# A nanobody against the helical face of a MerR-type domain

Target, an HTH MerR-type domain-containing protein from Microbacteriaceae: MRIGEVSRRSGVSARSLRYYEQLGLISSERESNGYRRYDDVAVERAIVIQLLFGMDFPREIVTSVLACTGDAPAEAHDALAEQLTRVREDLSARIATLTATRRSIDEFLAERAA

Starting nanobody: EVQLVESGGGLVQAGESLRLSCAASGSISFYLLTGWYRQPPGKQREGVAAIFLGFNTRYAESVKGRFAISKANAKNTVYLQMNSLRPEDTAVYYCKVWSGSASYWGQGTQVTVSS

Predicted complex (target, then binder):
């Protein structure tokens, strides 16, 4: 299928699809007429990539998720779990920073109200 | 490597409901996609409903509000609740899981909706 159909079915913009292809996360083949053709899993793959980037996962984690299979050996699942644990730790640190900032604002507003 | 077996299809009247089940031979917890597809008579297979990354559900426009996908990881089973069935829903329904590199399909269950 062509990029316009992949975009319509996935809800992912053609610009984003080209970006994902530039990153090597999606593949296409050139047809004899010069147009790109995407395979049947391109729609599902685009959806997963957009969801992962929307959750602020870095590119290397997105790549690892796409490579990890449900029938992959336990070592591959353990390696991905270790990568995700590091992402969870980073997110926890960012949440703590934002929470402290919000508390500082709350304290400032409470002082002004008093 | 995972085997999928669909059940729950049959002949029903328009407006009735069916619940499809897809039993997996192994864990479905780590698949990137778990979903239902259908092939209407004389048409190509089309997506119906899918769960992405275990949480994000998507539906074809033609089934939104009438169909609901769910899964029970402890039972290695995916469900499709089909309400307010229409003759246009007549198709062979297939269960699919996708690992990111490989797709595994069930053999399908026939759903026939008479007017």
């Amino acid at each position: 299928m062509r990029i316009g159909e992949v975009s319509r079915r996935s809800g992912v913009s053609a610009r984003s699809l080209r970006y994902y292809e530039q990153l090597g996360l999606i593949s296409s083949e050139r047809e004899s007429n010069g147009y790109r053709r995407y395979d049947d899993v391109a729609v599902e793959r685009a959806i997963v990539i957009q969801l992962l980037f929307g959750m602020d996962f870095p590119r290397e984690i997105v790549t690892s998720v796409l490579a990890c299979t449900g029938d992959a050996p336990a070592e591959a699942h353990d390696a991905l779990a270790e990568q995700l644990t590091r992402v969870r730790e980073d997110l926890s640190a960012r949440i703590a920073t934002l929470t402290a900032t919000r508390r500082s604002i709350d304290e400032f507003l409470a002082e002004r109200a008093a | 490597e995972v085997q999928l077996v669909e059940s729950g299809g049959g002949l029903v009247q328009a407006g009735e409901s069916l619940r499809l089940s897809c039993a997996a031979s192994g864990s479905i917890s780590f698949y990137l996609l778990t979903g239902w597809y259908r092939q209407p008579p004389g048409k190509q297979r089309e997506g119906v409903a899918a769960i992405f990354l275990g949480f994000n559900t998507r539906y074809a426009e033609s089934v939104k509000g009438r169909f609901a996908i769910s899964k029970a990881n402890a039972k290695n089973t995916v469900y499709l609740q089909m309400n307010s069935l229409r003759p246009e829903d007549t198709a062979v329904y297939y269960c699919k899981v996708w690992s990111g590199s490989a797709s595994y399909w069930g053999q399908g269950t026939q759903v026939t909706v008479s007017s």

The site was mostly helical. Target residues I47, V48, L51, L52, M55, V65 and L66 formed a hydrophobic surface, accompanied by V41, the charged D40, E44 and R45, and a helix end running from C68 through T69 into G70.

At the start, the nanobody's CDR2 covered much of the hydrophobic surface with F52, L53 and F55. CDR1 placed L32 against target V48 and L66, and CDR3 laid W98 across target V41, E44 and R45. Target E44 also formed a salt bridge with binder K96 and a hydrogen bond with framework Y37.

Residues are numbered sequentially along each chain, without an antibody scheme. All structures and binding outcomes here were computed, and none was measured.

## CDR2 at target M55

Trial 1 introduced F55P, and predicted affinity fell steeply. Binder F55 had rested against target M55, whereas the proline variant could not be placed with confidence. Proline removes the aromatic ring and constrains the backbone, and either could have been responsible. The starting design remained the incumbent, the best design so far.

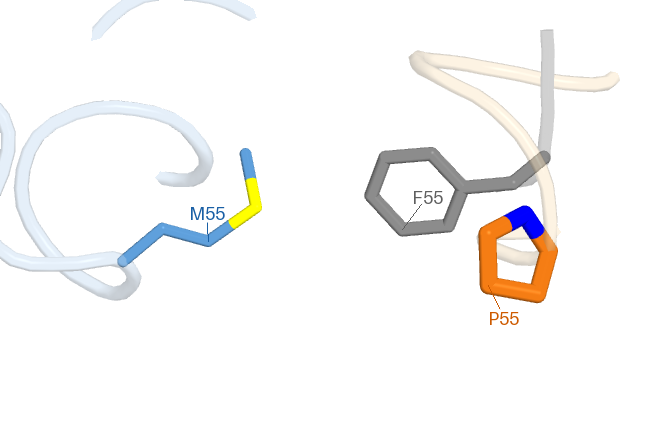
F55P beside target M55, with the old side chain gray, the new one orange and the target residue blue. Here and below, any dashes link polar atoms that lie close in one sampled model; the text follows the consensus of the predictions, so the two can differ.

## CDR1 and CDR3 around target E44 and T69

Trial 2 combined F30G/L33S/W98I and came out ahead in the prediction. Binder F30 had lain against target H77, while G30 only grazed C68 and T69. Binder S33 kept just a trace of the leucine's contact with target E44, and I98 held on to target V41 and E44 but gave up R45.

The pose also shifted. Binder L32 exchanged target L66 for E44 and R45, L53 moved from target L51 to V65, and Y31 left target G70. Smaller side chains may have let the nanobody settle differently, though no single mutation can take the credit. All three were carried forward.

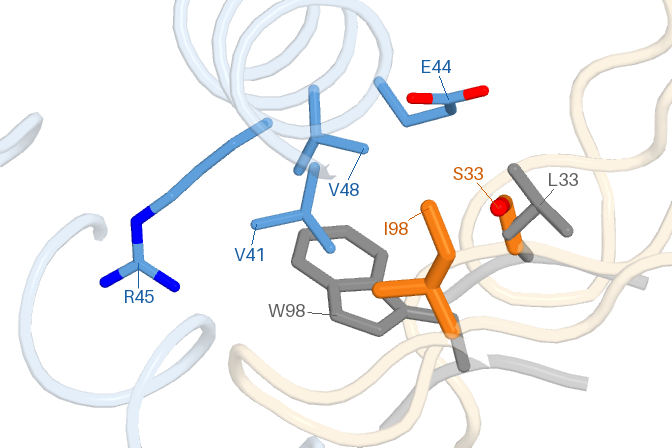
W98I and L33S with target V41, E44, R45 and V48.

With Y31S in trial 3, predicted binding improved again, and this variant became the incumbent. Tyrosine and serine both merely brushed target T69, so the contacts do not explain the gain.

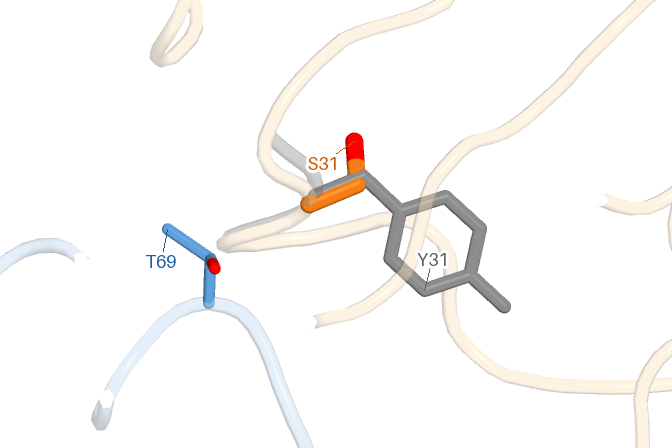
Y31S next to target T69.

## CDR2 and CDR3 along the helix bearing E44

Trial 4, F52Y/I98Y/S99M, scored far below the incumbent. Binder F52 had covered target E44, I47 and V48; the tyrosine added a hydrogen bond to E44 and traded V48 for L51. Binder Y98 kept the isoleucine's partners and added packing and a hydrogen bond with target R45. M99 leaned on target G70, losing the serine's hydrogen bond to the T69 backbone. The new hydrogen bonds evidently did not offset the costs, which cannot be assigned to one mutation.

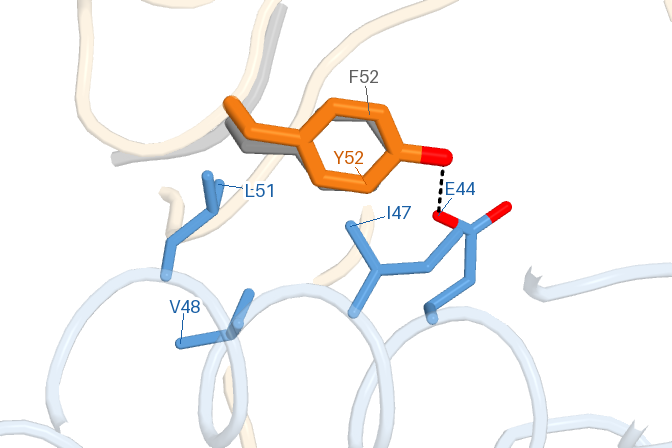
F52Y among target E44, I47, V48 and L51.

In trial 5, F52L/F55D/K96R greatly reduced predicted binding. No reliable pose remained, where previously the two phenylalanines had spanned the target helix from E44 to M55 and K96 had paired with target E44. A carboxylate facing target L51 and M55 is a plausible liability, but it was not tested alone.

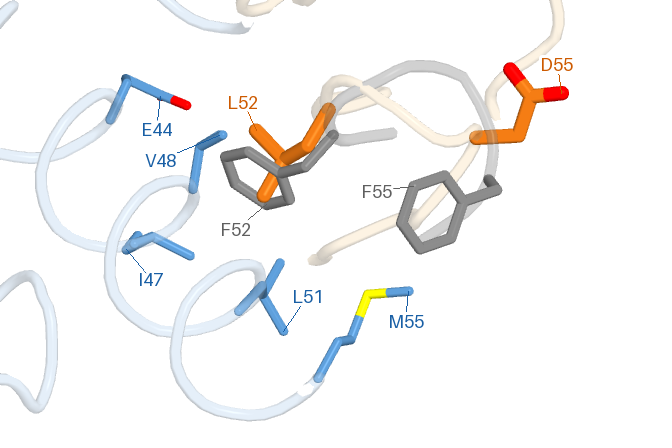
F52L and F55D with target E44, I47, V48, L51 and M55.

## CDR3 and CDR1 near target R45 and T69

Trial 6 made the single mutation S101L, and predicted affinity dropped sharply. Binder S101 had only skimmed target V41 and R45, while leucine packed against R45. The added contact does not itself explain the loss, although a hydrophobic side chain may be a poor neighbour for that charged group.

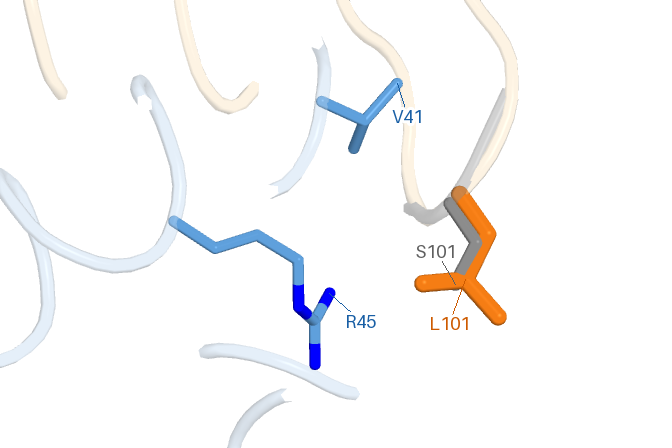
S101L beside target V41 and R45.

G30R/S33N/G100P, in trial 7, came out far behind in the prediction and yielded no trustworthy pose. Binder G30 and S33 had made only glancing contacts, but G100 had formed a backbone-to-backbone hydrogen bond with target T69. Proline lacks an amide hydrogen and cannot adopt many of glycine's conformations, so it is a reasonable suspect among the three.

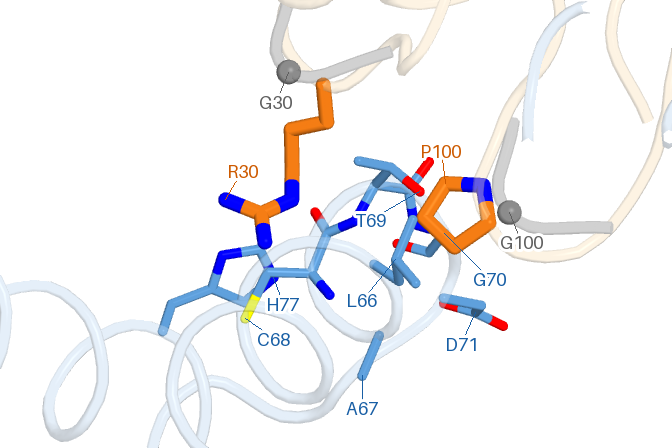
G30R and G100P laid onto the earlier design's pose, with target L66, A67, C68, T69, G70, D71 and H77.

Trial 8 tried S101N, which left predicted binding essentially unchanged, and the incumbent stayed. Asparagine replaced the serine's light touch with a hydrogen bond to target R45. Set beside the leucine result, this suggests that the position tolerated a larger side chain if it was polar, although the hydrogen bond brought no net benefit.

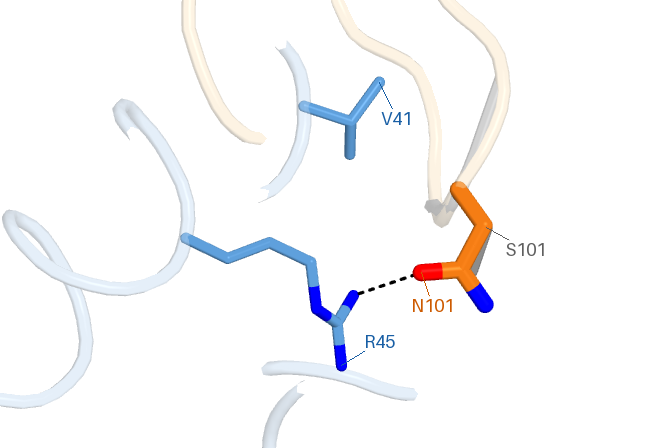
S101N beside target V41 and R45.

Predicted affinity fell heavily with L32P in trial 9. Binder L32 had bridged target E44, V48 and T69, linking the main helix to the helix end, and the variant had no dependable placement. Proline probably filled that space poorly and may also have distorted CDR1.

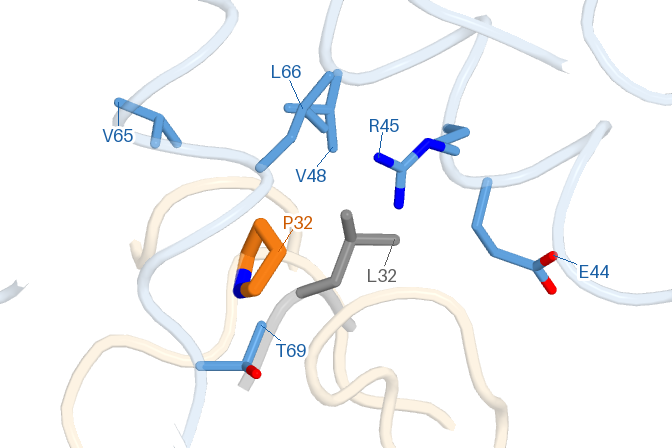
L32P with target E44, R45, V48, V65, L66 and T69.

Trial 10, G100Q, scored far below the incumbent. In place of the glycine's backbone bond, glutamine packed against target T69 and hydrogen-bonded to its side chain and to the backbones of L66 and T69. Elsewhere, however, target E44 lost both the K96 salt bridge and its contact with L32, and binder R58 left target I47. Making room for a side chain here seems to have disturbed the rest of the interface.

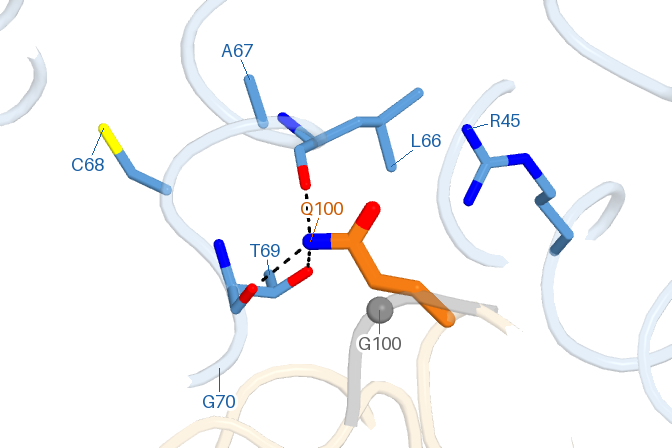
G100Q with target R45, L66, A67, C68, T69 and G70.

## The target helix from V41 to L51

In trial 11, N56E came out about level in the prediction and was not carried forward. Glutamate lay against target L51 as asparagine had, while binder R58 lost its contact with target I47. That contact was apparently dispensable here, and position 56 could accommodate a charge.

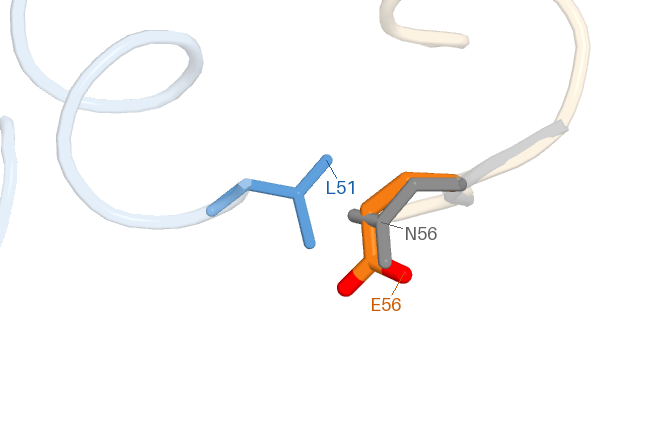
N56E against target L51.

Trial 12 brought together S33N/F52H/S101V, and predicted binding was much reduced. The variant found no convincing pose. Both serines had been marginal contacts, whereas F52 had sat on target E44, I47 and V48. A smaller, more polar histidine may suit that patch poorly, but valine at 101 could also share the liability seen with leucine.

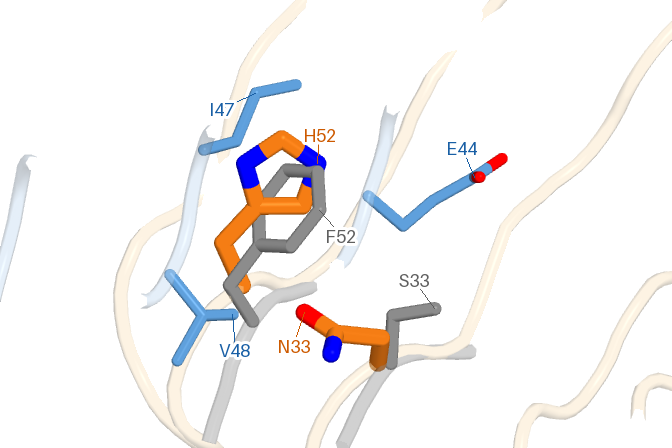
F52H and S33N laid onto the earlier design's pose, with target E44, I47 and V48.

S31Y/I98W/S99T in trial 13 finished far behind the incumbent in the prediction. Binder Y31 made no stable contact, and T99 lost the serine's hydrogen bond to target T69. W98 reached further than isoleucine, adding target R45 and V48. Binder S33 gained a hydrogen bond to target E44 and L53 gained target L51, but L32 and Y37 lost their hold on E44, and F52 lost target V48. The tryptophan may have displaced its neighbours, though its effect was not isolated.

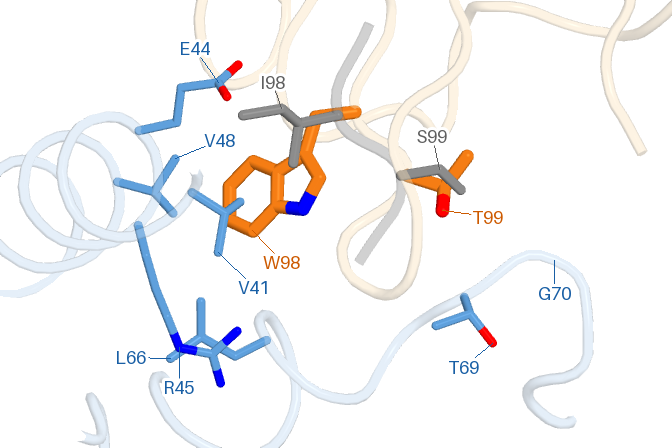
I98W and S99T with target V41, E44, R45, V48, L66, T69 and G70.

## CDR2 on the hydrophobic surface

Trial 14 introduced L53F, with a large fall in predicted affinity. Phenylalanine touched the same target residues as leucine, V48, L52 and V65, and binder S33 gained packing against target E44. The contacts leave the loss unexplained; perhaps a flat ring fitted this spot less well than a branched chain.

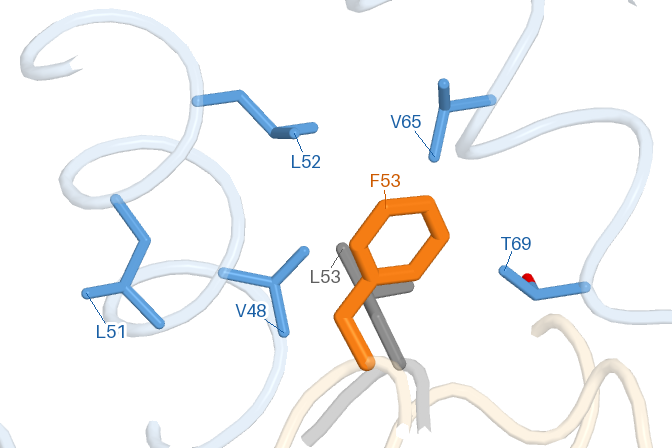
L53F among target V48, L51, L52, V65 and T69.

F55Y, in trial 15, also scored far below the incumbent. Binder F55 had contacted target L51 and M55, but tyrosine kept only M55, and binder L53 lost target V65. The added hydroxyl may have been hard to accommodate on this nonpolar surface, nudging the loop out of position.

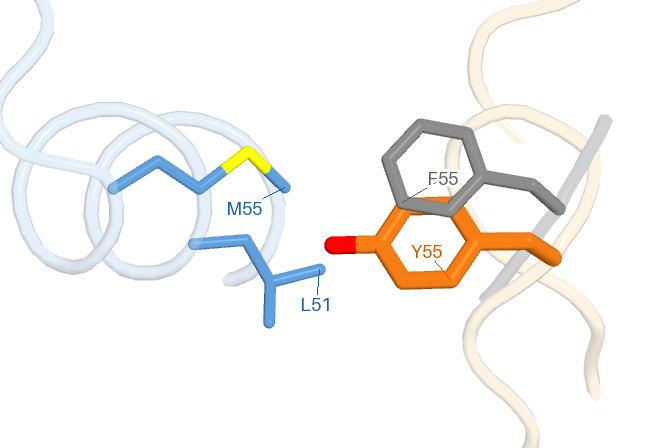
F55Y beside target L51 and M55.

Trial 16 tested F55S, and predicted binding was strongly reduced. Serine made no lasting contact with the target, leaving L51 and M55 without the ring. Together with the proline and tyrosine results, this points to a need for both bulk and nonpolar character at binder position 55.

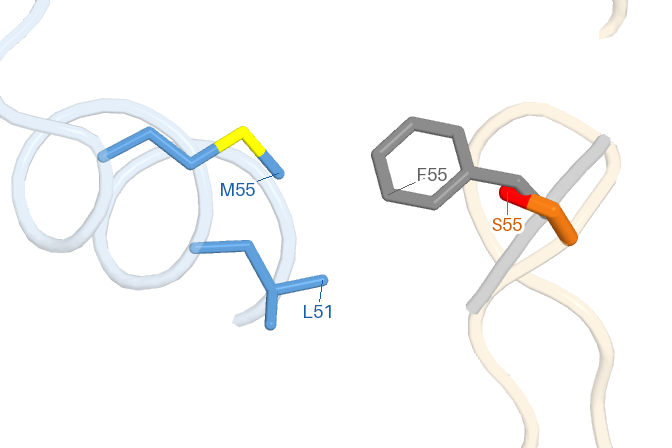
F55S beside target L51 and M55.

## The loops facing target T69

In trial 17, S31Y/S99T/S101G came out far behind in the prediction, and its pose was uncertain. Binder S31 and S101 had touched the target only lightly, while S99 had hydrogen-bonded to the backbone of target T69. Loss of that bond or a more flexible CDR3 could have contributed, as could the restored tyrosine.

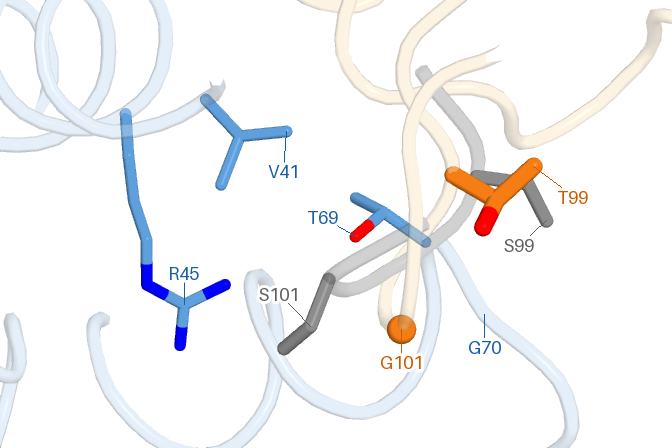
S99T and S101G laid onto the earlier design's pose, with target V41, R45, T69 and G70.

Trial 18 made S99T alone, and predicted affinity again fell a long way. Threonine only grazed target V41 and T69, without the serine's hydrogen bond. The K96 salt bridge to target E44 and the R58 contact with target I47 also disappeared. The extra methyl group was thus costly by itself, perhaps because branching misaligned the hydroxyl, and it may have contributed in trials 13 and 17.

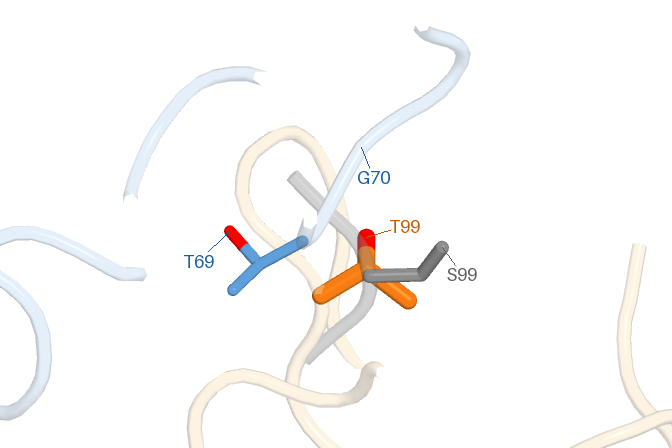
S99T near target T69 and G70.

## CDR2 over target I47 and V48

With F52G in trial 19, predicted binding was severely reduced. Removing the ring that had covered target E44, I47 and V48 left a variant that could not be positioned reliably. This suggests that binder F52 was a central anchor, consistent with the losses in every combination that replaced it.

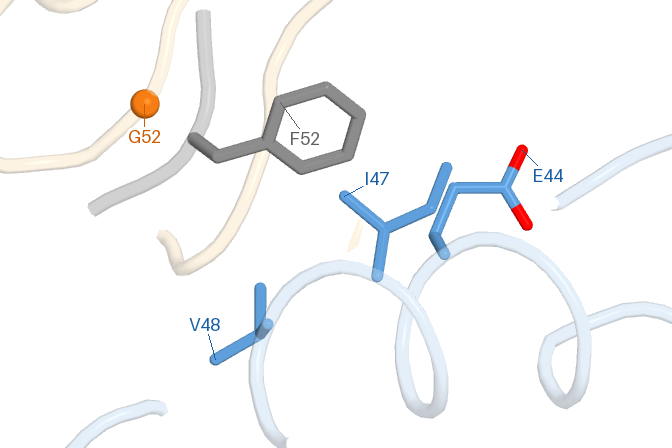
F52G laid onto the earlier design's pose, with target E44, I47 and V48.

## The whole interface

The best design was the one from trial 3, carrying F30G/Y31S/L33S/W98I. It scored far above the starting nanobody, and its interface was predicted with confidence.

Final nanobody: EVQLVESGGGLVQAGESLRLSCAASGSISGSLSTGWYRQPPGKQREGVAAIFLGFNTRYAESVKGRFAISKANAKNTVYLQMNSLRPEDTAVYYCKVISGSASYWGQGTQVTVSS

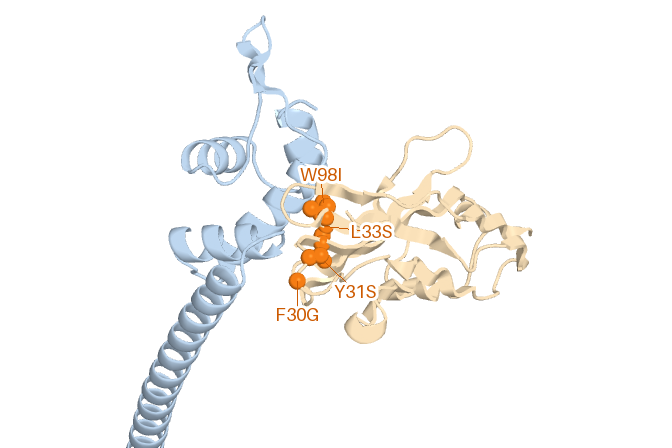
The final complex, with the target pale blue, the binder pale orange and the side chains that differ from the start as orange spheres.

The predictions favor a binder that covers the target's hydrophobic surface with closely fitted nonpolar side chains. That means phenylalanine at 52 over target I47 and V48, leucine at 53 against V48, L52 and V65, phenylalanine at 55 on L51 and M55, and leucine at 32 between V48 and T69. They also favor keeping the polar anchors: binder K96 and Y37 on target E44, and an unbranched serine at 99 with glycine at 100 against the backbone of target T69.

Around this core, the predictions prefer serine to tyrosine at binder position 31 and, as a set, small residues at 30 and 33 with isoleucine at 98. Positions 56 and 101 each tolerated a polar alternative. The changes to avoid are proline in the contact loops, a smaller or more polar residue at 52 or 55, added bulk at 53, 99 or 100, and a hydrophobic side chain at 101. New local contacts did not improve predicted binding in variants that lost one of the anchors at target E44 or T69.